# Side-chain swaps in a minibinder against a ribonuclease P protein

The target is the protein component of ribonuclease P, the tRNA-processing enzyme, from Hyphomicrobium. Its site is a set of strands and adjoining loops and helices, where basic side chains accompany a small hydrophobic patch.

Target sequence: MSRLPAAFARPSVLEARIPTLQTLKSRPEFLAVRGGRRSSTPAFLIEVRERPATENGGTARFGFTITKKIGNAVTRNRIRRRLKAAFAATAEGRARPSCDYVIVARHAALDRPFAALLEDVARAFAALHDNAKRSRSGEARPRPGKTVASKGST

Starting binder, 88 residues: MSPEDIINDMILFLAYNSDDISIEAFMKLDSLLSEAGRILKNEEEDKLDKLFEEMEEAIELLDEDNRRRFKRKYEELRRRIRERFRRR

The two are predicted to dock like this:
Amino acid sequence: MSRLPAAFARPSVLEARIPTLQTLKSRPEFLAVRGGRRSSTPAFLIEVRERPATENGGTARFGFTITKKIGNAVTRNRIRRRLKAAFAATAEGRARPSCDYVIVARHAALDRPFAALLEDVARAFAALHDNAKRSRSGEARPRPGKTVASKGST
Amino acid sequence: MSPEDIINDMILFLAYNSDDISIEAFMKLDSLLSEAGRILKNEEEDKLDKLFEEMEEAIELLDEDNRRRFKRKYEELRRRIRERFRRR
């Protein structure tokens, strides 16, 4: 019945503790991801950039962008919390420690069921990382000045 | 560049320029980009003329600078979508 021993059955705090997402903190960090590989779902679009070897490659980091067009501040904070929770529950084993990810909320994120969000996140990671034959050579390797300089001007 | 790649680029354009885009234009264009993705996935060629007409109408809701930039992406998208269906 329970997947955990009864003596260990603390509530959702255990699930929230499994991964605490490391987040992007500054606009330059968000801008550095622009132009990377991308995938979309009904609820969000995600971009990813592999950090240069000169940066600490410790853990994956996540930024969340929710435009004002999606709703008021209360609604945007709810969307941010829901997306953060879906990524926190799903990223272990799927996100790469050397990568920064930016998640851009779409309007459908407002009312999409949480179970569907979890599936969206799993599919997004698969599309970003398991499709080596689809985009491996194009985006993983070209690093002349196109990666960073062009990201800030979109 | 696949039409799906262009759709993703256009989704990001809306988000990254949202401060200069009206709510009406943003919501309509985002919805039409979702529809374009469905049409490609489901191979619904019969829906392309309506999609393109609605997209062109919605693009006119953008201010001059965003309209020019978004329209260039749209023209490439339209070409790639037609190419996708022509190769069948």
């Amino acid at each position: 019945m329970s997947r955990l021993p009864a003596a260990f059955a603390r509530p959702s705090v255990l699930e929230a503790r499994i991964p605490t997402l490391q987040t992007l903190k500054s606009r330059p960090e968000f801008l550095a991801v622009r132009g990377g590989r991308r995938s979309s779902t009904p609820a969000f679009l995600i971009e990813v950039r592999e950090r240069p070897a000169t940066e600490n490659g410790g853990t994956a980091r996540f930024g969340f962008t929710i435009t004002k067009k999606i709703g008021n501040a209360v609604t945007r904070n709810r969307i941010r919390r829901r997306l953060k929770a879906a990524f926190a529950a799903t990223a272990e084993g799927r996100a790469r420690p050397s990568c920064d990810y930016v998640i851009v909320a779409r309007h459908a994120a407002l009312d999409r069921p949480f179970a569907a969000l979890l599936e969206d996140v799993a599919r997004a990671f698969a599309a970003l990382h398991d499709n080596a034959k689809r985009s491996r050579s194009g985006e993983a390797r070209p690093r002349p000045g196109k990666t960073v300089a062009s990201k800030g001007s979109t | 560049m696949s039409p799906e790649d262009i759709i993703n680029d256009m989704i990001l354009f809306l988000a990254y320029n949202s401060d200069d885009i009206s709510i009406e234009a943003f919501m309509k264009l985002d919805s039409l980009l979702s529809e374009a993705g469905r049409i490609l996935k489901n191979e619904e060629e019969d829906k392309l003329d309506k999609l393109f007409e609605e997209m062109e109408e919605a693009i006119e809701l953008l201010d001059e600078d965003n309209r020019r930039r978004f329209k260039r992406k749209y023209e490439e998208l339209r070409r790639r979508i037609r190419e996708r269906f022509r190769r069948r």

At the start, binder helix 1 covers target Leu45 and Val104, the following loop meets target Lys69, and helix 2 reaches target Arg106. All structures and changes in binding are computed, not measured. Each design is made from, and compared with, the best so far, called the reference.

## N8Y

The binder is changed by N8Y, and a large impairment of binding is predicted. Asn8, in helix 1, hydrogen-bonds to target Ser40 and rests against Leu45. With tyrosine the binder cannot be placed reliably, perhaps because the ring is too bulky here.

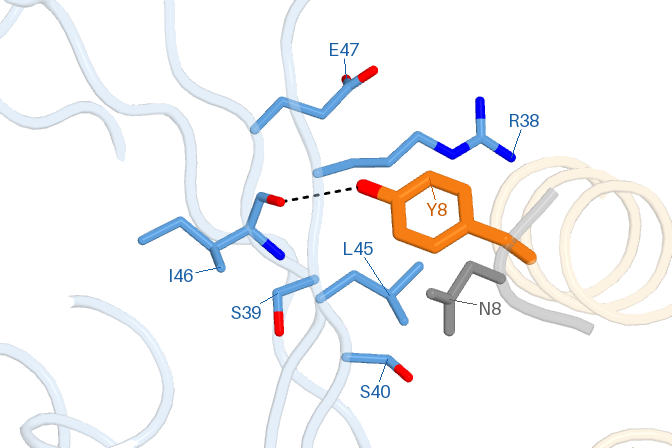
N8Y beside target Ser40 and Leu45, with the old side chain gray, the new one orange and target residues blue. The close-ups each come from a single predicted structure, whose polar contacts are dashed; only those that persist from model to model count as bonds in the text.

## N8F

At the same position, N8F is predicted to weaken binding greatly. Phenylalanine cannot hydrogen-bond to target Ser40 through its side chain, and the pose is again uncertain. Both aromatic swaps suggest a preference for a small polar residue.

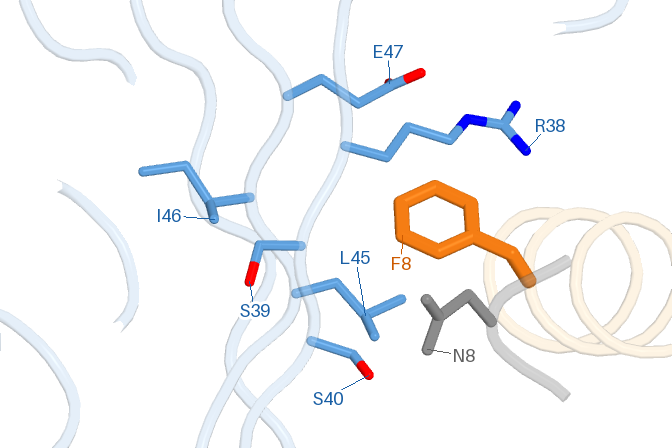
N8F beside target Arg38, Ser40 and Leu45.

## F26Y

In the models, F26Y appears to boost binding. Either ring, projecting from helix 2, lies against target Lys69, so the contacts do not explain the benefit of the added hydroxyl. This design becomes the reference.

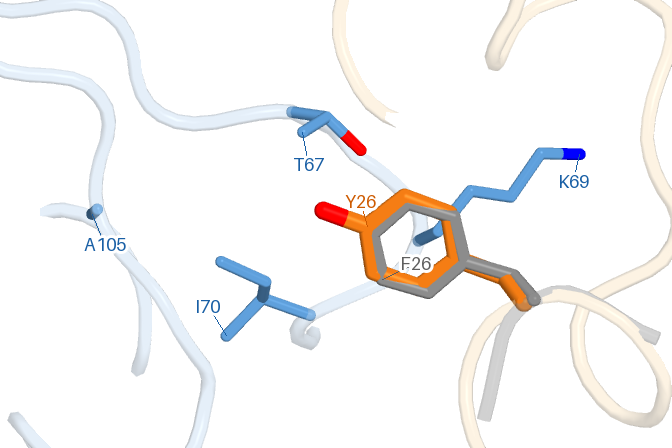
F26Y beside target Thr67, Lys69 and Ile70.

## A15H, I23Q, K41E and D46G

The binder receives A15H, I23Q, K41E and D46G. What follows is a large predicted enhancement. In helix 1, Ala15 only grazes target Thr67 and Val104, whereas His15 fits against both, reaches Ile66 and hydrogen-bonds to Thr65, apparently filling a partly polar space.

In helix 2, Gln23 keeps the contact with target Lys69 and adds a hydrogen bond to its backbone, which an isoleucine side chain cannot make. Glu41 replaces an unengaged lysine and forms a salt bridge with target Arg123. Position 46, in helix 3, has no lasting target contact either way.

Elsewhere, binder Ser18 gains a hydrogen bond to target Thr67, Tyr26 reaches target Ile70, and Tyr16 loses its hydrogen bond to target Glu47. No single swap can take the credit, and all four enter the reference.

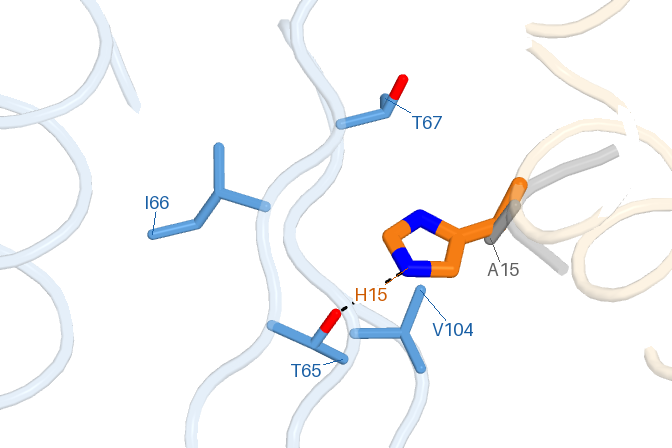
A15H beside target Thr65, Ile66, Thr67 and Val104.

## N8D, D9E, S18G and D30F

Together, N8D, D9E, S18G and D30F weaken modelled binding greatly. No dependable pose emerges. Glycine lacks the hydroxyl that Ser18 offers target Thr67, and phenylalanine cannot replace the salt bridge from Asp30 to target Arg106. Either loss may contribute, as may the swaps facing target Ser40 and Arg38.

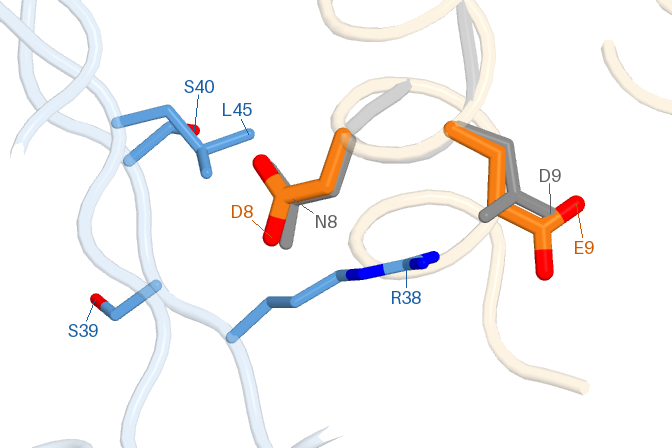
N8D and D9E, laid onto the reference pose, beside target Arg38 and Ser40.

## N8Y, D9P, H15F and D30Y

By computation, N8Y, D9P, H15F and D30Y appear to compromise binding severely. The pose is unresolved, as with N8Y alone. The other swaps remove side-chain partners for target Arg38, Thr65 and Arg106, and proline may distort helix 1.

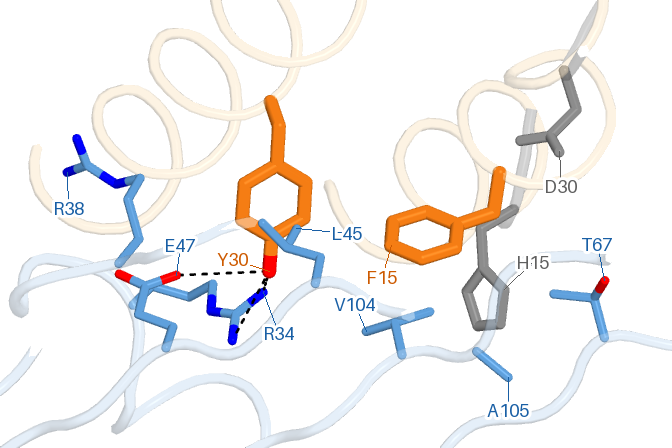
H15F and D30Y with target Thr67, Val104 and Ala105.

## D9L, L12H, S18E and S34T

The binder is changed by D9L, L12H, S18E and S34T, and predicted binding falls sharply. Leu9 only brushes target Arg38, where Asp9 forms a salt bridge, and His12 brings a polar ring against target Leu45. Glu18 and Thr34 preserve their positions' hydrogen bonds. The pose shifts, costing His15 its bond to target Thr65, although Tyr16 regains its bond to target Glu47. The helix 1 swaps are plausible causes, but neither is isolated.

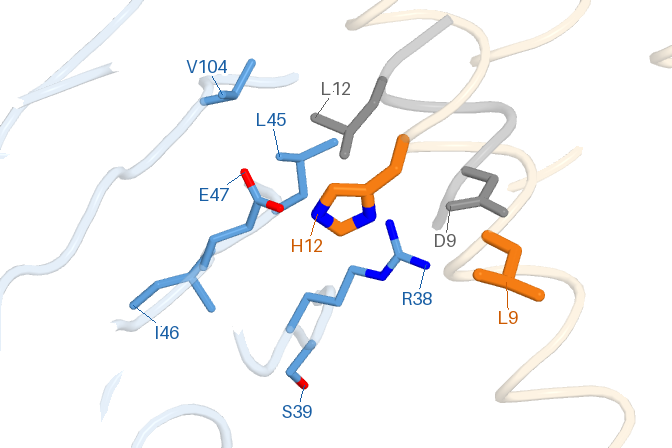
L12H and D9L beside target Arg38, Leu45 and Glu47.

## D5E

Early in helix 1, D5E leaves predicted binding about as it is. Neither acid steadily engages the target, so the extra length probably matters little. The reference keeps Asp5.

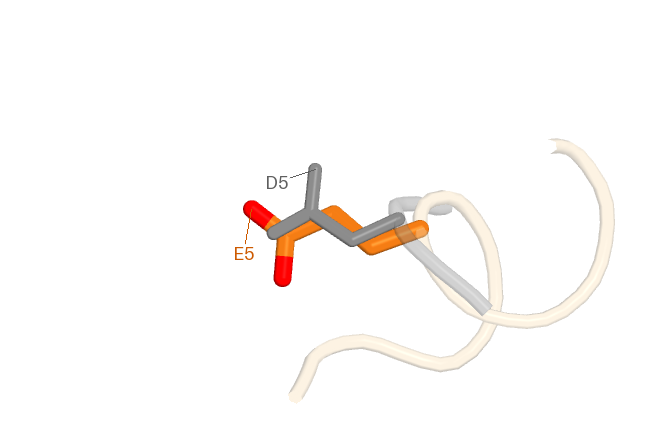
D5E, with no target residue near enough to draw.

## I11R, Y26E, D30N and S34Q

In the models, I11R, Y26E, D30N and S34Q appear to compromise binding heavily. The binder has no reliable placement. In the reference, Ile11 lies against target Leu45 and Arg106, while Asp30 and Ser34 bond to that arginine. Adding a positive charge there while removing a negative one may be unfavorable, as may losing the Tyr26 ring from target Thr67, Lys69 and Ile70.

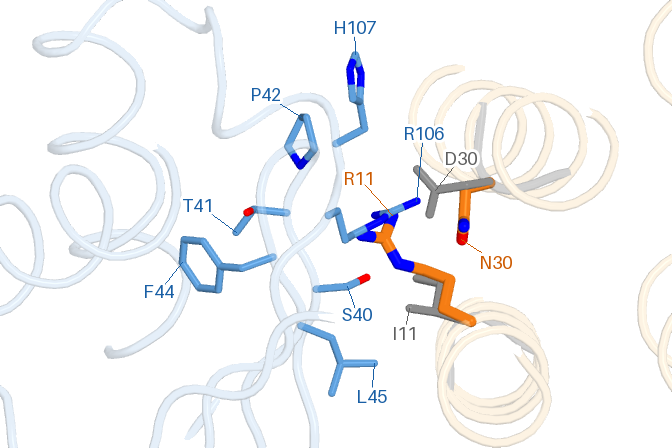
I11R and D30N, laid onto the reference pose, beside target Leu45 and Arg106.

## N8D, I11L, I21M and Y26F

The binder takes on N8D, I11L, I21M and Y26F, with impaired binding the expected result. Asp8 still bonds to target Ser40 but leaves Arg38 and Leu45, and Phe26 loses touch with target Ile70. Leu11 keeps the same partners, and Met21 retains the loop's main-chain bond to target Lys69. The pose shifts, taking His15 off target Thr65 and Ile66. Undoing the earlier F26Y gain may explain part of the decline.

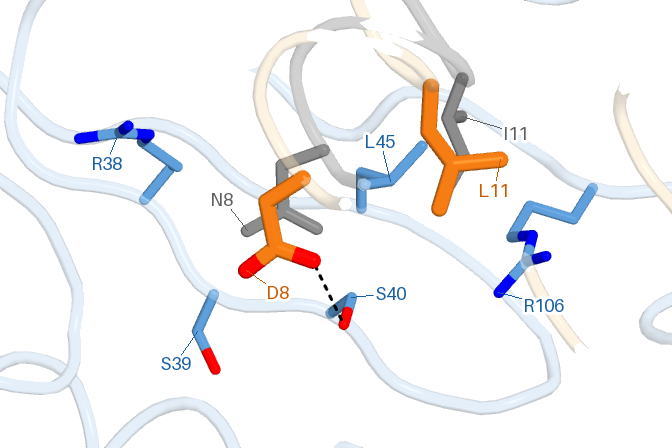
N8D and I11L beside target Ser40, Leu45 and Arg106.

## L12W, M27Y, L33R and S34Q

Spanning two helices, L12W, M27Y, L33R and S34Q greatly weaken predicted binding. No trustworthy pose results. Tryptophan may crowd target Arg38 and Leu45, where Leu12 fits, and Arg33 may repel target Arg106, which Leu33 only skims. The swaps at 27 and 34 also alter partners of target His107 and Arg106.

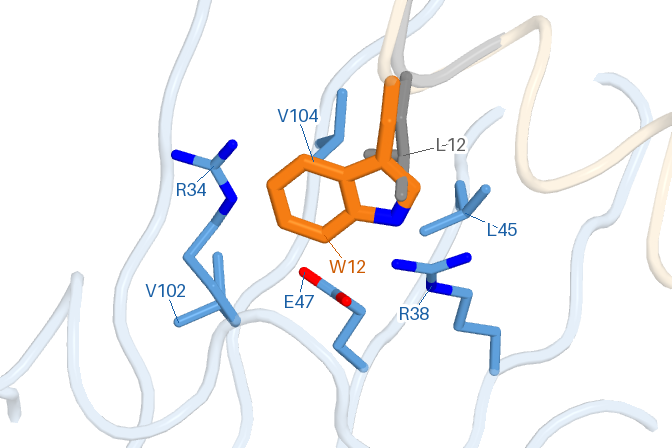
L12W, laid onto the reference pose, beside target Arg38, Leu45 and Val104.

## I11L, L12Y, S18D and D30A

As modelled, I11L, L12Y, S18D and D30A appear to compromise binding severely. Leu11 keeps its contacts, Tyr12 adds a hydrogen bond to the backbone of target Ile46, and Asp18 adds a salt bridge to target Lys69. However, Ala30 releases target Arg106, and in the shifted pose Asn8 packs less and His15 loses its bond to target Thr65. The losses seem to outweigh the new bonds.

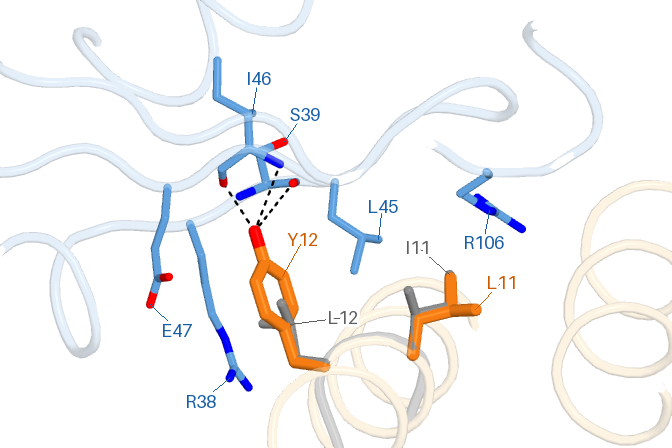
L12Y and I11L beside target Leu45, Ile46 and Arg106, with the old binder laid onto the new pose.

## E43G

The binder is changed by E43G, with essentially no net effect predicted. This loop position makes no persistent target contact as either residue. The swap is not retained.

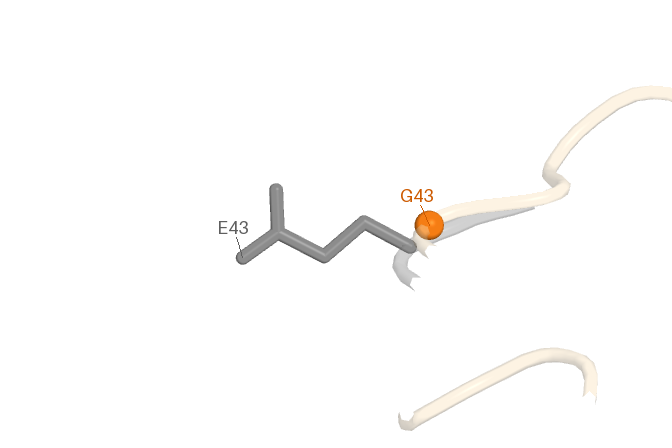
E43G, with no target residue within drawing range.

## I11V, Y16R, I21Y and Q23L

In combination, I11V, Y16R, I21Y and Q23L weaken computed binding greatly. Arg16 gains a salt bridge with target Glu47 but sets a like charge beside Arg34, where neutral Tyr16 rests. Leu23 cannot keep the glutamine's bond to the backbone of target Lys69. Val11 and Tyr21 retain their partners, but backbone hydrogen bonds from Ser18 and Asp30 to the target disappear. Repulsion and lost bonds may both contribute.

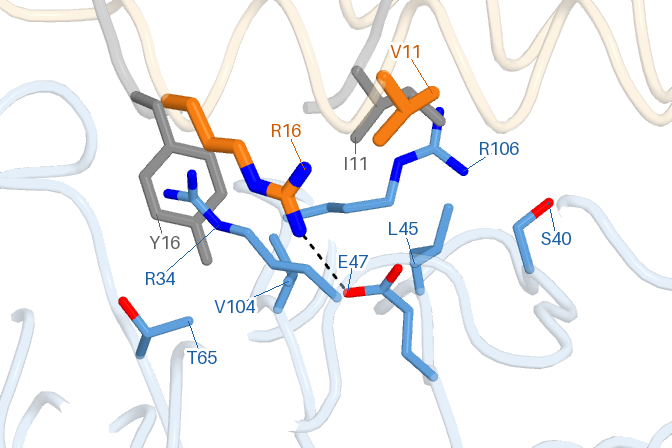
Y16R and I11V beside target Arg34, Leu45 and Glu47.

## I11V

In the models, I11V alone appears to compromise binding. Valine still touches target Leu45 and Arg106, but with one carbon fewer it probably fills the space less well. The reference keeps Ile11.

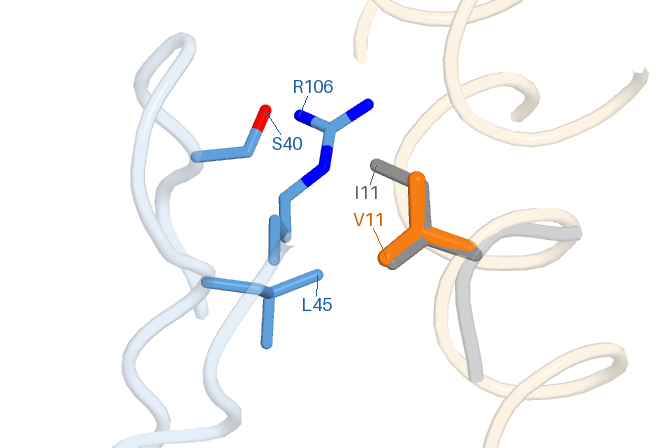
I11V beside target Ser40, Leu45 and Arg106.

## Y16H

The binder receives Y16H, and predicted binding stays about level. His16 keeps the contact with target Arg34 and adds a hydrogen bond to it, while Tyr26 slips off target Ile70. These effects may cancel, and Tyr16 stays.

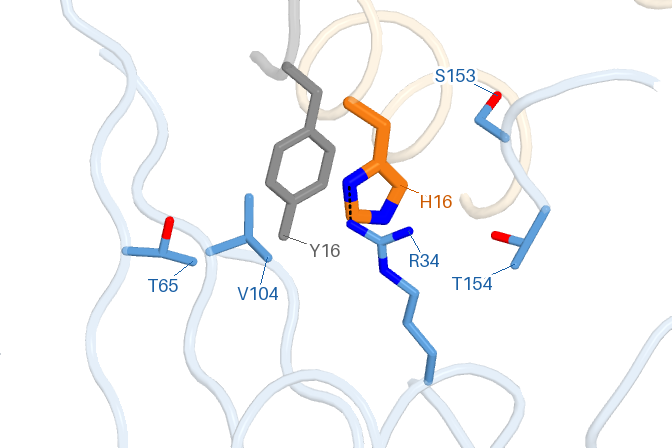
Y16H beside target Arg34, Thr65 and Val104.

## Q23W

In helix 2, Q23W leaves modelled binding much as it is. Tryptophan still lies against target Lys69 but forfeits the bond to its backbone. Either the broad ring compensates or that bond contributes little. The reference is unchanged.

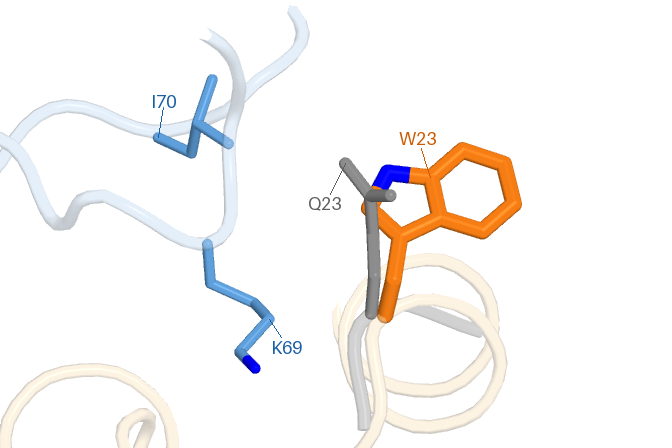
Q23W beside target Lys69 and Ile70, with the old binder laid onto the new pose.

## The final design and the target's preferences

The best design carries A15H, I23Q, F26Y, K41E and D46G. It is predicted to bind far better than the start, with a confidently modelled interface.

Final sequence: MSPEDIINDMILFLHYNSDDISQEAYMKLDSLLSEAGRILENEEEGKLDKLFEEMEEAIELLDEDNRRRFKRKYEELRRRIRERFRRR

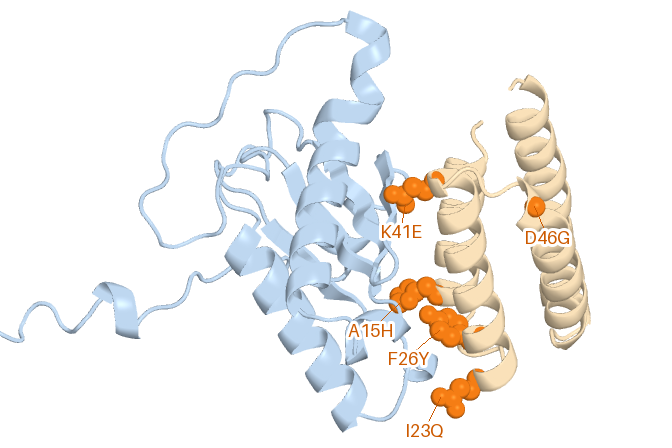
The final complex, with the target pale blue, the binder pale orange and side chains that differ from the start as orange spheres.

On binder helix 1, the predictions favor a small amide at 8 for target Ser40, with isoleucine at 11 and leucine at 12 over target Leu45. They also favor histidine at 15, whose bond to target Thr65 is missing from every shifted pose. Around target Thr67, Lys69 and Ile70, they favor serine at 18, backbone bonds from the loop and tyrosine at 26. Acids at 9, 30 and 41 pair with target Arg38, Arg106 and Arg123, respectively, and binder Ser34 also holds target Arg106.

Single swaps support the preferences at 8, 11 and 26, while the rest are inferred from combinations. Positions 5, 16, 23 and 43 tolerate the single swaps tried. The predictions disfavor aromatic rings at 8 and a shorter side chain at 11. Less directly, they argue against rings at 12, removing the acids at 9 or 30, and placing positive charge beside the target's arginines.